# Nanobody mutations against a Phyllobacteriaceae thymidylate synthase

The target is thymidylate synthase from Phyllobacteriaceae, possibly a single domain of it. The site combines strands bearing aromatic and aliphatic side chains with loops that mix hydrophobic and acidic residues.

Target sequence: MQQRVYAVASKDIVFESFDGEAVVLDLSSGKYFGFSDSGSRVWQALSSGVATEALVGAAAGAAKTSLADLESFVARLLDFGLLAPAETPAQPLSGELSAALAASNEPLKVDVHDDLADLIIVDPIHEVEEPLGWPAVKQA

Starting nanobody (VHH): QLQLVESGGGLVQAGGSMRLSCAASGTLAFYIIGWHRQAPGKQRELVAKINPLNAAYDDSVKGRFTISRDNTKNTVYLQMNSLKVEDTAVYYCAASRIINSKTGYWGQGTQVTVSS

Predicted complex (target, then binder):
Amino acid sequence: MQQRVYAVASKDIVFESFDGEAVVLDLSSGKYFGFSDSGSRVWQALSSGVATEALVGAAAGAAKTSLADLESFVARLLDFGLLAPAETPAQPLSGELSAALAASNEPLKVDVHDDLADLIIVDPIHEVEEPLGWPAVKQA
Amino acid sequence: QLQLVESGGGLVQAGGSMRLSCAASGTLAFYIIGWHRQAPGKQRELVAKINPLNAAYDDSVKGRFTISRDNTKNTVYLQMNSLKVEDTAVYYCAASRIINSKTGYWGQGTQVTVSS
């Protein structure tokens, strides 16, 4: 049985989960990455050492994700430099992650955002009116 | 849930300096941190913000205030120099997630009073 295992590509790749949604930040570039619900679950599994092949069964439980979709998604993560191939033993897929994948109705998706560095450099603070979870600075 | 606690406020003479601290209960790597202030009878306004890469300042404080972060202590600082009576306000620390930014957190605030 072929088992393709990955690891987080370097110490510059940091990530966290917020209400089940994964956010990944590449400290070397300042780029950050958001995921669809299923993408977040696949990221959590792959970054912890679960083999790609173990996810086909879990995703197929939702009838939304094929091996081809998983391979395309992994290829994007490799192209972004977020994961690298690893020779470590495969880790088991947890029951919680398996259930979350089975319940997801979203396609696998990862988005890249690099506007944060541009925003600070070119966007003065007094125009921050975005819904950032704090009161906007407004001129009366 | 991220918790924020401000400290370092108090009474200072005009022309003086003061450093505020915002201690967080967890990592700040995925947040934009802002110092806001609210003077009596005025709206709360953002005076400085910082993310993992860069900082930005309101024009009224540029050159006098410096925001910085210490990731090992999960703390953000606001160094305030050349203080003016107009800087008198309650200062609040706020955090907003870098992505999916509809979630944010506020500290309870610390009073800064600048006397002439």

Nothing here is measured: all structures and binding effects are computed predictions. Residues are numbered sequentially along each chain, without an antibody scheme. Each candidate mutates the running best binder, initially the starting nanobody.

## CDR1 and CDR2

Candidate 1 changes Asn51 to Asp and Asn54 to Gly in CDR2. The starting nanobody cannot be placed reliably on the target, so neither asparagine has known partners. With these mutations, the binder likely ranks below the running best in predicted binding. Its placement is also uncertain, leaving no contacts to explain the result.

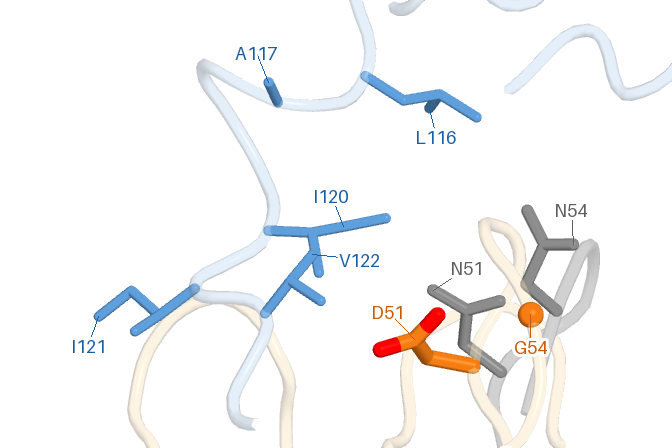
Binder Asn51 to Asp and Asn54 to Gly, with old side chains gray, new ones orange, and target Leu116, Ala117 and Ile120 to Val122 blue. Here and below, any dashes link polar atoms that lie close in one sampled model; the text goes by what most predictions agree on, which may be fewer bonds.

Candidate 2 changes Phe30 to Tyr in CDR1 and Asn54 to Phe, again with no assignable starting contacts. In their presence, predicted binding appears diminished. No dependable pose emerges, and the effects of the added hydroxyl and the new ring cannot be separated.

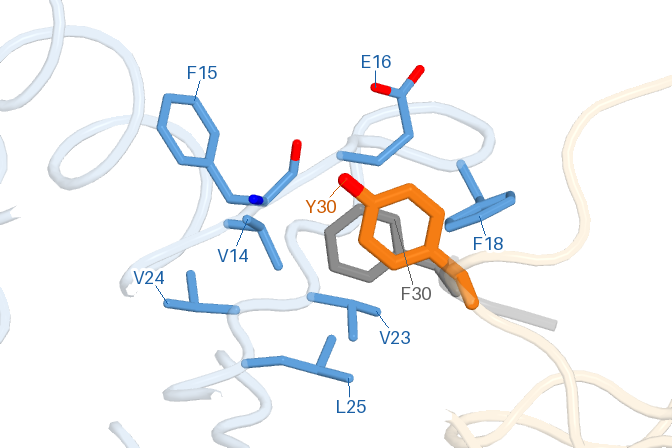
Binder Phe30 to Tyr, beside target Val14, Phe18, Val23 and Leu25.

## CDR3 and CDR2

Candidate 3 changes Ser101 to Arg and Lys102 to Arg, two CDR3 residues whose partners are undefined. The pair is predicted to strengthen binding, and this becomes the running best. A pose now resolves: Arg101 rests against target Leu119 and forms a backbone-to-backbone hydrogen bond with target Gly133, while Arg102 lies against target Leu132. Long side chains covering hydrophobic surface may matter more than charge here, though neither mutation can be credited alone.

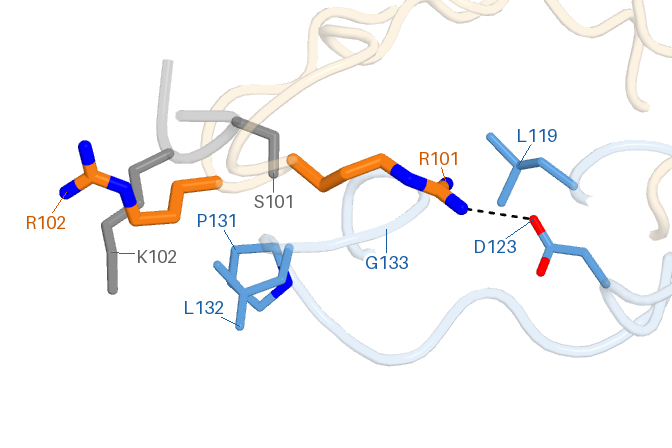
Binder Ser101 to Arg and Lys102 to Arg, with target Leu119, Leu132 and Gly133.

Candidate 4 changes Ile98 to Leu. The isoleucine touches target Tyr32 and Leu116, and its backbone hydrogen-bonds to that tyrosine. The modelled interaction suffers. The pose becomes uncertain, suggesting that in this version of CDR3, moving the side chain's branch point disturbs the fit.

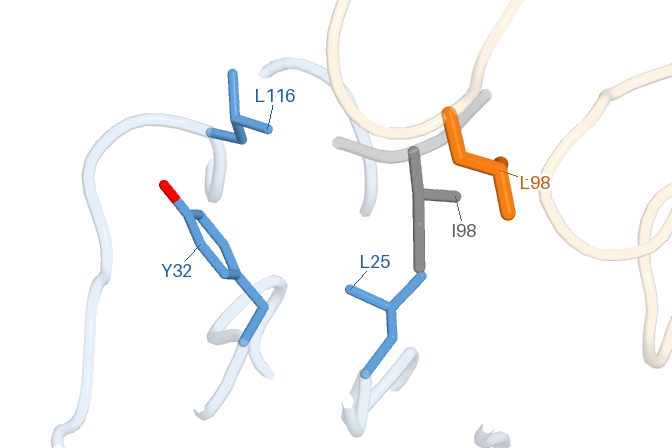
Binder Ile98 to Leu, near target Leu25, Tyr32 and Leu116.

Candidate 5 changes Lys49 to Tyr and Ile98 to Trp. Lys49 forms a salt bridge with target Asp123, hydrogen-bonds to the backbone of target Ile120 and leans on target Trp134; Ile98 meets target Tyr32 and Leu116. For predicted binding, the pair is detrimental. The binder can no longer be placed with confidence. Losing the lysine's polar bonds or crowding the interface with rings could each be responsible.

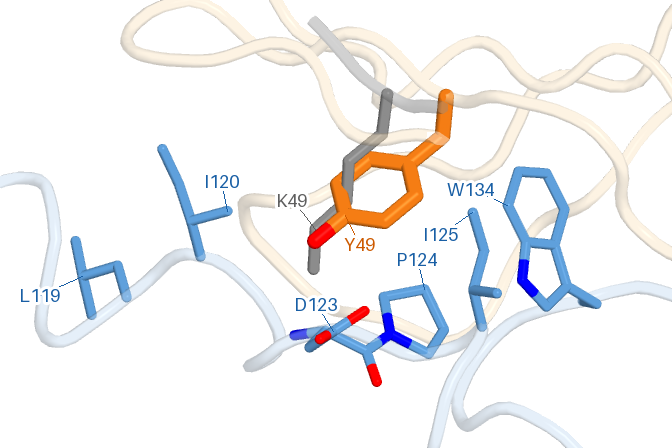
Binder Lys49 to Tyr, with target Ile120, Asp123 and Trp134.

Candidate 6 changes Asn51 to Ile and Arg97 to Trp. Asn51 touches target Leu116 and hydrogen-bonds to its backbone, while Arg97 lies on target Phe18. In the model, this variant looks like a worse binder than the running best. Its pose is unresolved. Isoleucine cannot supply the amide's hydrogen bond, a plausible cost, but the tryptophan may also contribute.

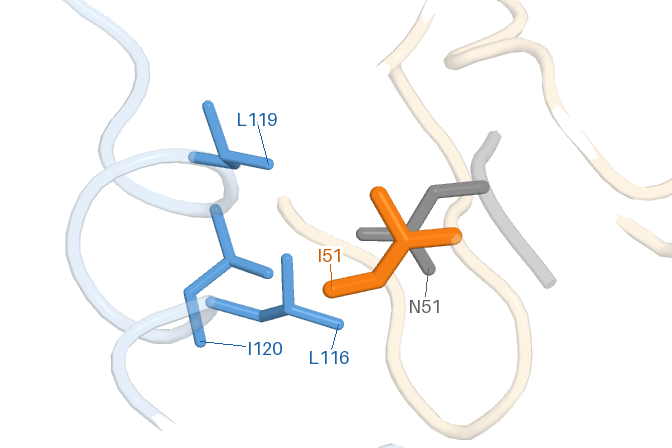
Binder Asn51 to Ile, beside target Leu116, Leu119 and Ile120.

Candidate 7 changes Ala95 to Val and Thr103 to Ala. Ala95 grazes target Trp134 and Pro135, and Thr103 has no persistent target partner. With both mutations, predicted binding likely falls below that of the running best. No reliable contacts remain to explain this; an altered CDR3 shape is one possibility.

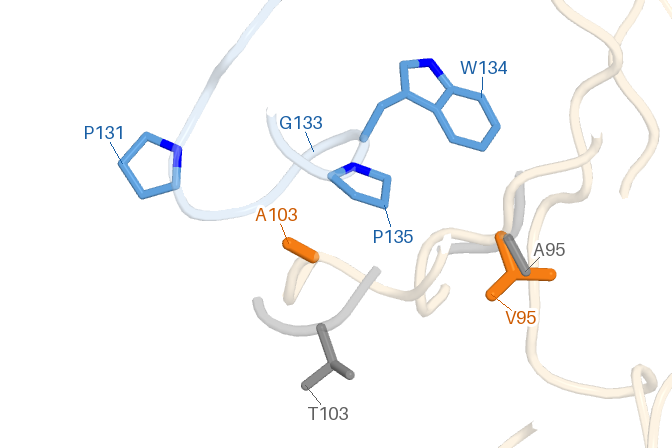
Binder Ala95 to Val and Thr103 to Ala, near target Gly133, Trp134 and Pro135.

Candidate 8 repeats Asn51 to Asp and Asn54 to Gly, now alongside the two arginines. Here the asparagines hydrogen-bond to the target backbone at Leu116 and Ala117 respectively, and Asn54 also touches target Ile120. Computed binding appears diminished. The pose loses definition, perhaps because neither aspartate nor glycine offers a side-chain donor to a backbone carbonyl.

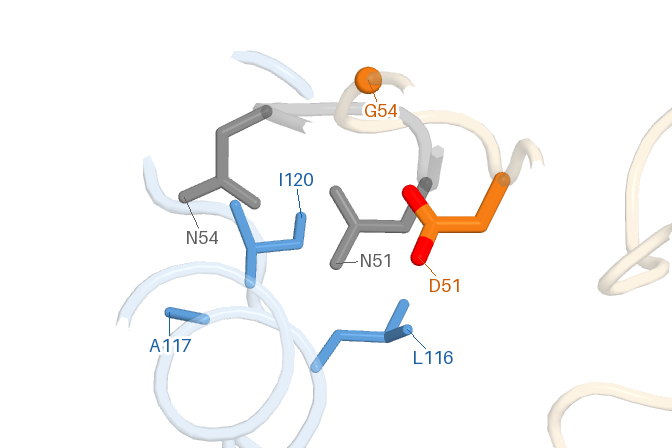
Binder Asn51 to Asp and Asn54 to Gly, with target Leu116, Ala117 and Ile120.

Candidate 9 changes Ala55 to Asp, where the alanine just brushes target Ile120. The predicted effect is weaker binding. There is no trustworthy pose to inspect, but a carboxylate may be costly to desolvate beside this hydrophobic loop.

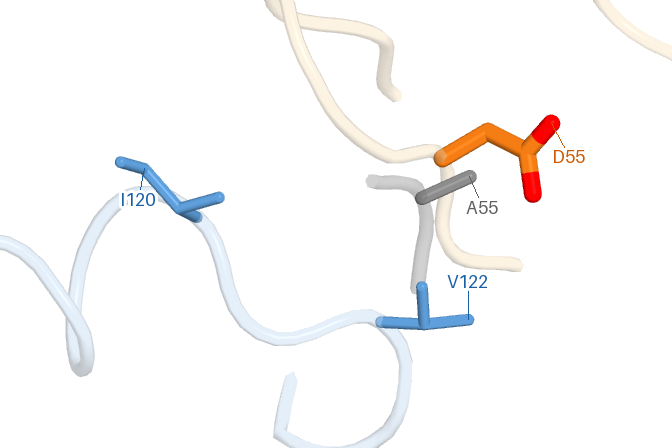
Binder Ala55 to Asp, near target Ile120 and Val122.

Candidate 10 changes Ile98 to Leu and Gly104 to Glu. Ile98 contacts target Tyr32 and Leu116, while Gly104 skims target Pro135. The modelled interaction benefits, and both mutations join the arginines in the running best. Leu98 still touches target Tyr32, without the hydrogen bond or the Leu116 contact, and Glu104 only grazes target Trp134. Since Leu98 alone fares worse on the same background, Glu104 appears to make the difference, at least in this pairing. Its faint contact does not explain why.

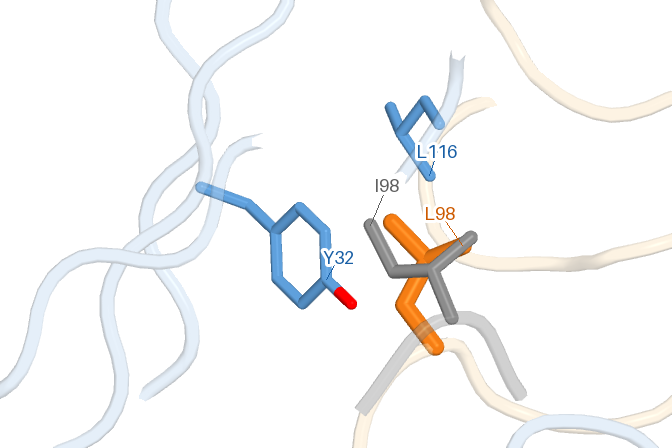
Binder Ile98 to Leu, with target Tyr32 and Leu116.

## Around target Leu25 and Leu27

Candidate 11 changes Ala29 to Ile in CDR1, where the alanine hardly reaches target Leu25. This variant is predicted to be a far better binder and becomes the running best. Ile29 sits against target Leu25 and Leu27. The pose shifts, and binder Lys49 gives up its packing against target Ile120. The larger aliphatic side chain probably covers a hydrophobic patch that a methyl group leaves exposed.

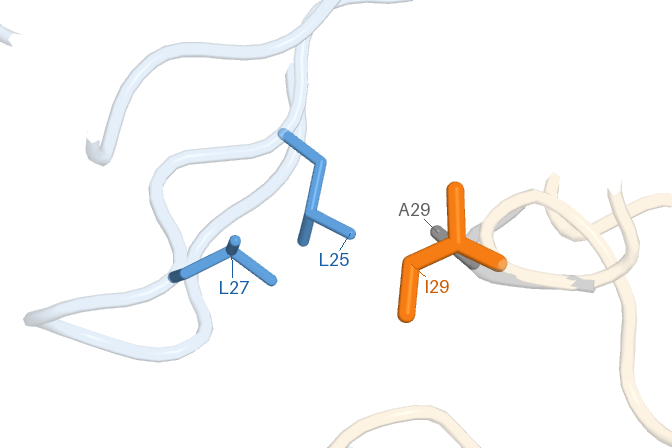
Binder Ala29 to Ile, beside target Leu25 and Leu27.

Candidate 12 changes Leu53 to Gln in CDR2. The leucine nestles against target Gly30, Leu116 and Ala117. With glutamine, the binder likely ranks far below the running best in predicted binding. Gln53 retains the Gly30 contact and hydrogen-bonds to the backbone of target Leu27 in a shifted pose. Binder Asn51 gains a hydrogen bond to target Asp115, Asn54 meets target Leu116, and Arg97 forms a salt bridge with target Glu21. However, binder Ile29 leaves target Leu25 and Leu27, and Phe30 also loses target Leu25. The new polar bonds apparently cannot repay the lost hydrophobic packing.

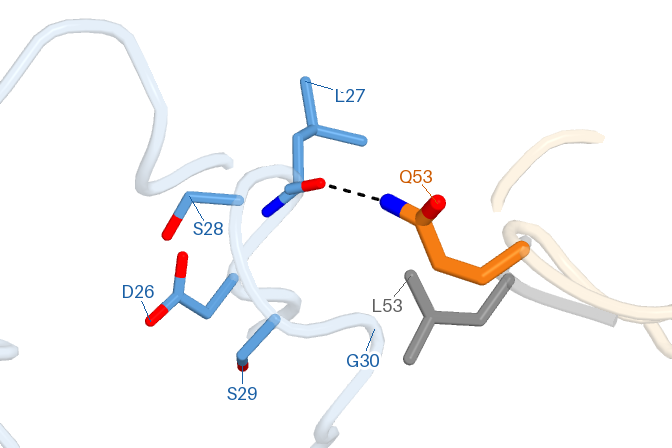
Binder Leu53 to Gln, with the old binder laid onto the new pose, near target Asp26 through Gly30.

## Along the target's C-terminal loops

Candidate 13 changes Ile32 to Val, at a CDR1 position with no lasting target contact. Predicted binding appears essentially unaffected, and the running best stays. Valine makes no steady contact either, so the missing carbon probably matters little.

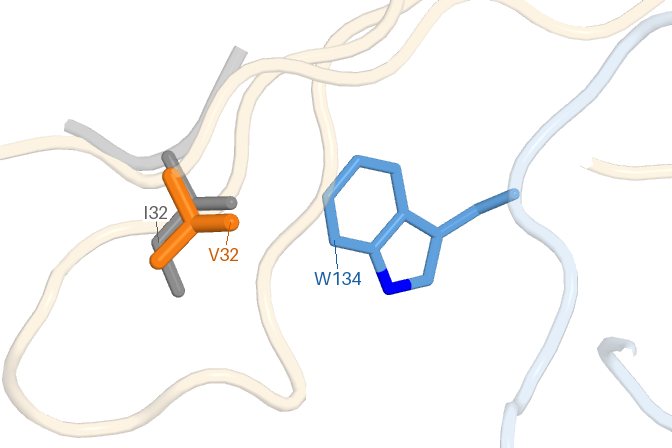
Binder Ile32 to Val, with target Trp134.

Candidate 14 changes Asn51 to Ile alone. The asparagine touches target Leu116 and Leu119 and hydrogen-bonds to the former's backbone. The mutation is predicted to weaken binding. Ile51 instead rests on target Asp115, and the pose moves: binder Leu46 and Lys49 lose target Ile121, and binder Leu53 loses target Leu116. This suggests that the amide holds CDR2 in register, consistent with the earlier paired mutations at this position.

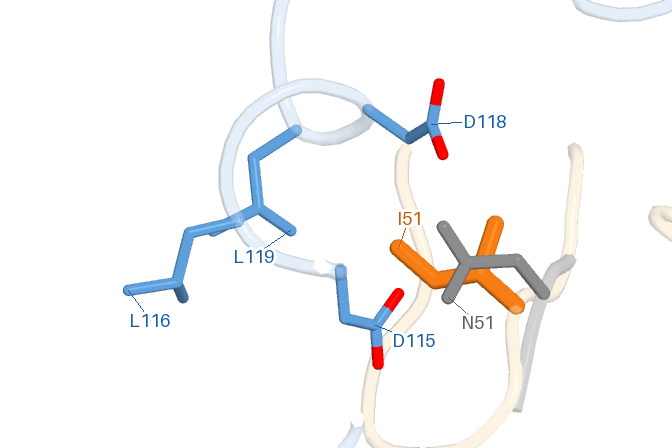
Binder Asn51 to Ile, near target Asp115, Leu116 and Leu119.

Candidate 15 changes Ile32 to Thr, replacing a side chain without a steady target partner. For predicted binding, the mutation is about neutral and is not kept. Thr32 reaches target Trp134 and binder Leu46 gains target Pro124, so additional contacts need not bring an advantage. As with valine, the position seems tolerant of a smaller branched residue.

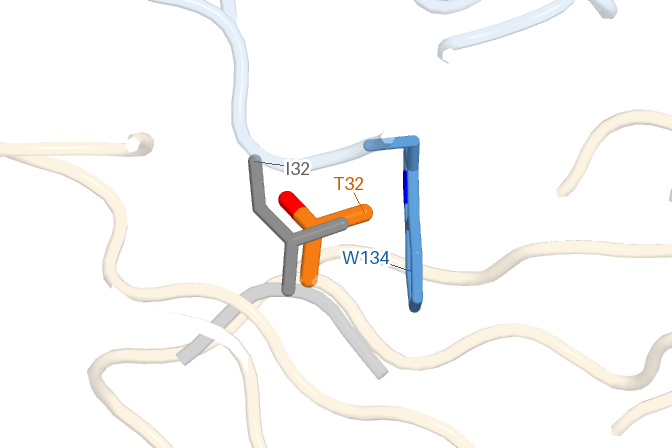
Binder Ile32 to Thr, with target Trp134.

## The whole interface

The overall best is candidate 11, carrying Ala29 to Ile, Ile98 to Leu, Ser101 to Arg, Lys102 to Arg and Gly104 to Glu. It is predicted to bind far better than the start, with moderate confidence in the interface.

Final sequence: QLQLVESGGGLVQAGGSMRLSCAASGTLIFYIIGWHRQAPGKQRELVAKINPLNAAYDDSVKGRFTISRDNTKNTVYLQMNSLKVEDTAVYYCAASRLINRRTEYWGQGTQVTVSS

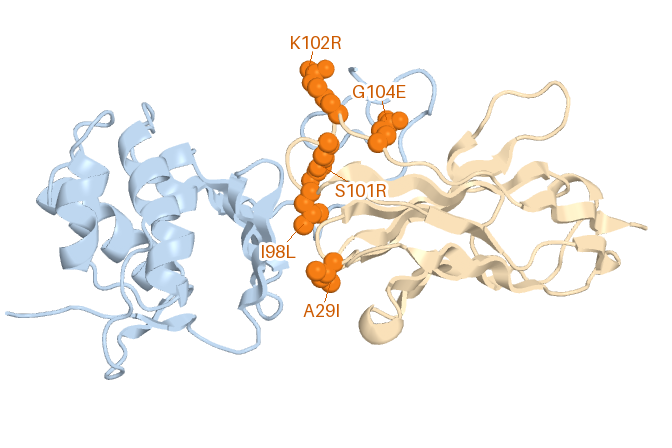
The final complex, with the target pale blue, the binder pale orange and side chains that differ from the start as orange spheres.

The predictions favor hydrophobic coverage of the target's strands and neighboring loops: a sizeable aliphatic residue at binder position 29 against target Leu25 and Leu27, and leucine at 53 against target Gly30, Leu116 and Ala117. Binder Phe30 and Ile99 also lie broadly across the strands, though neither is tested alone.

Along the target loop from Leu116 to Ile121, they favor keeping the binder's hydrogen-bond donors Lys49, Asn51 and Asn54, with the clearest evidence for Asn51. In CDR3, they favor the paired arginines, and Leu98 only together with Glu104. In the final pose, Arg101 hydrogen-bonds to target Tyr32 and forms a salt bridge with target Asp115, Arg97 pairs with target Asp19, and Glu104 touches target Ala136.

Binder position 32 tolerates valine or threonine without gain. The predictions argue against aspartate at 55, against removing the donor at 51, and most strongly against trading leucine's hydrophobic contacts at 53 for a polar bond.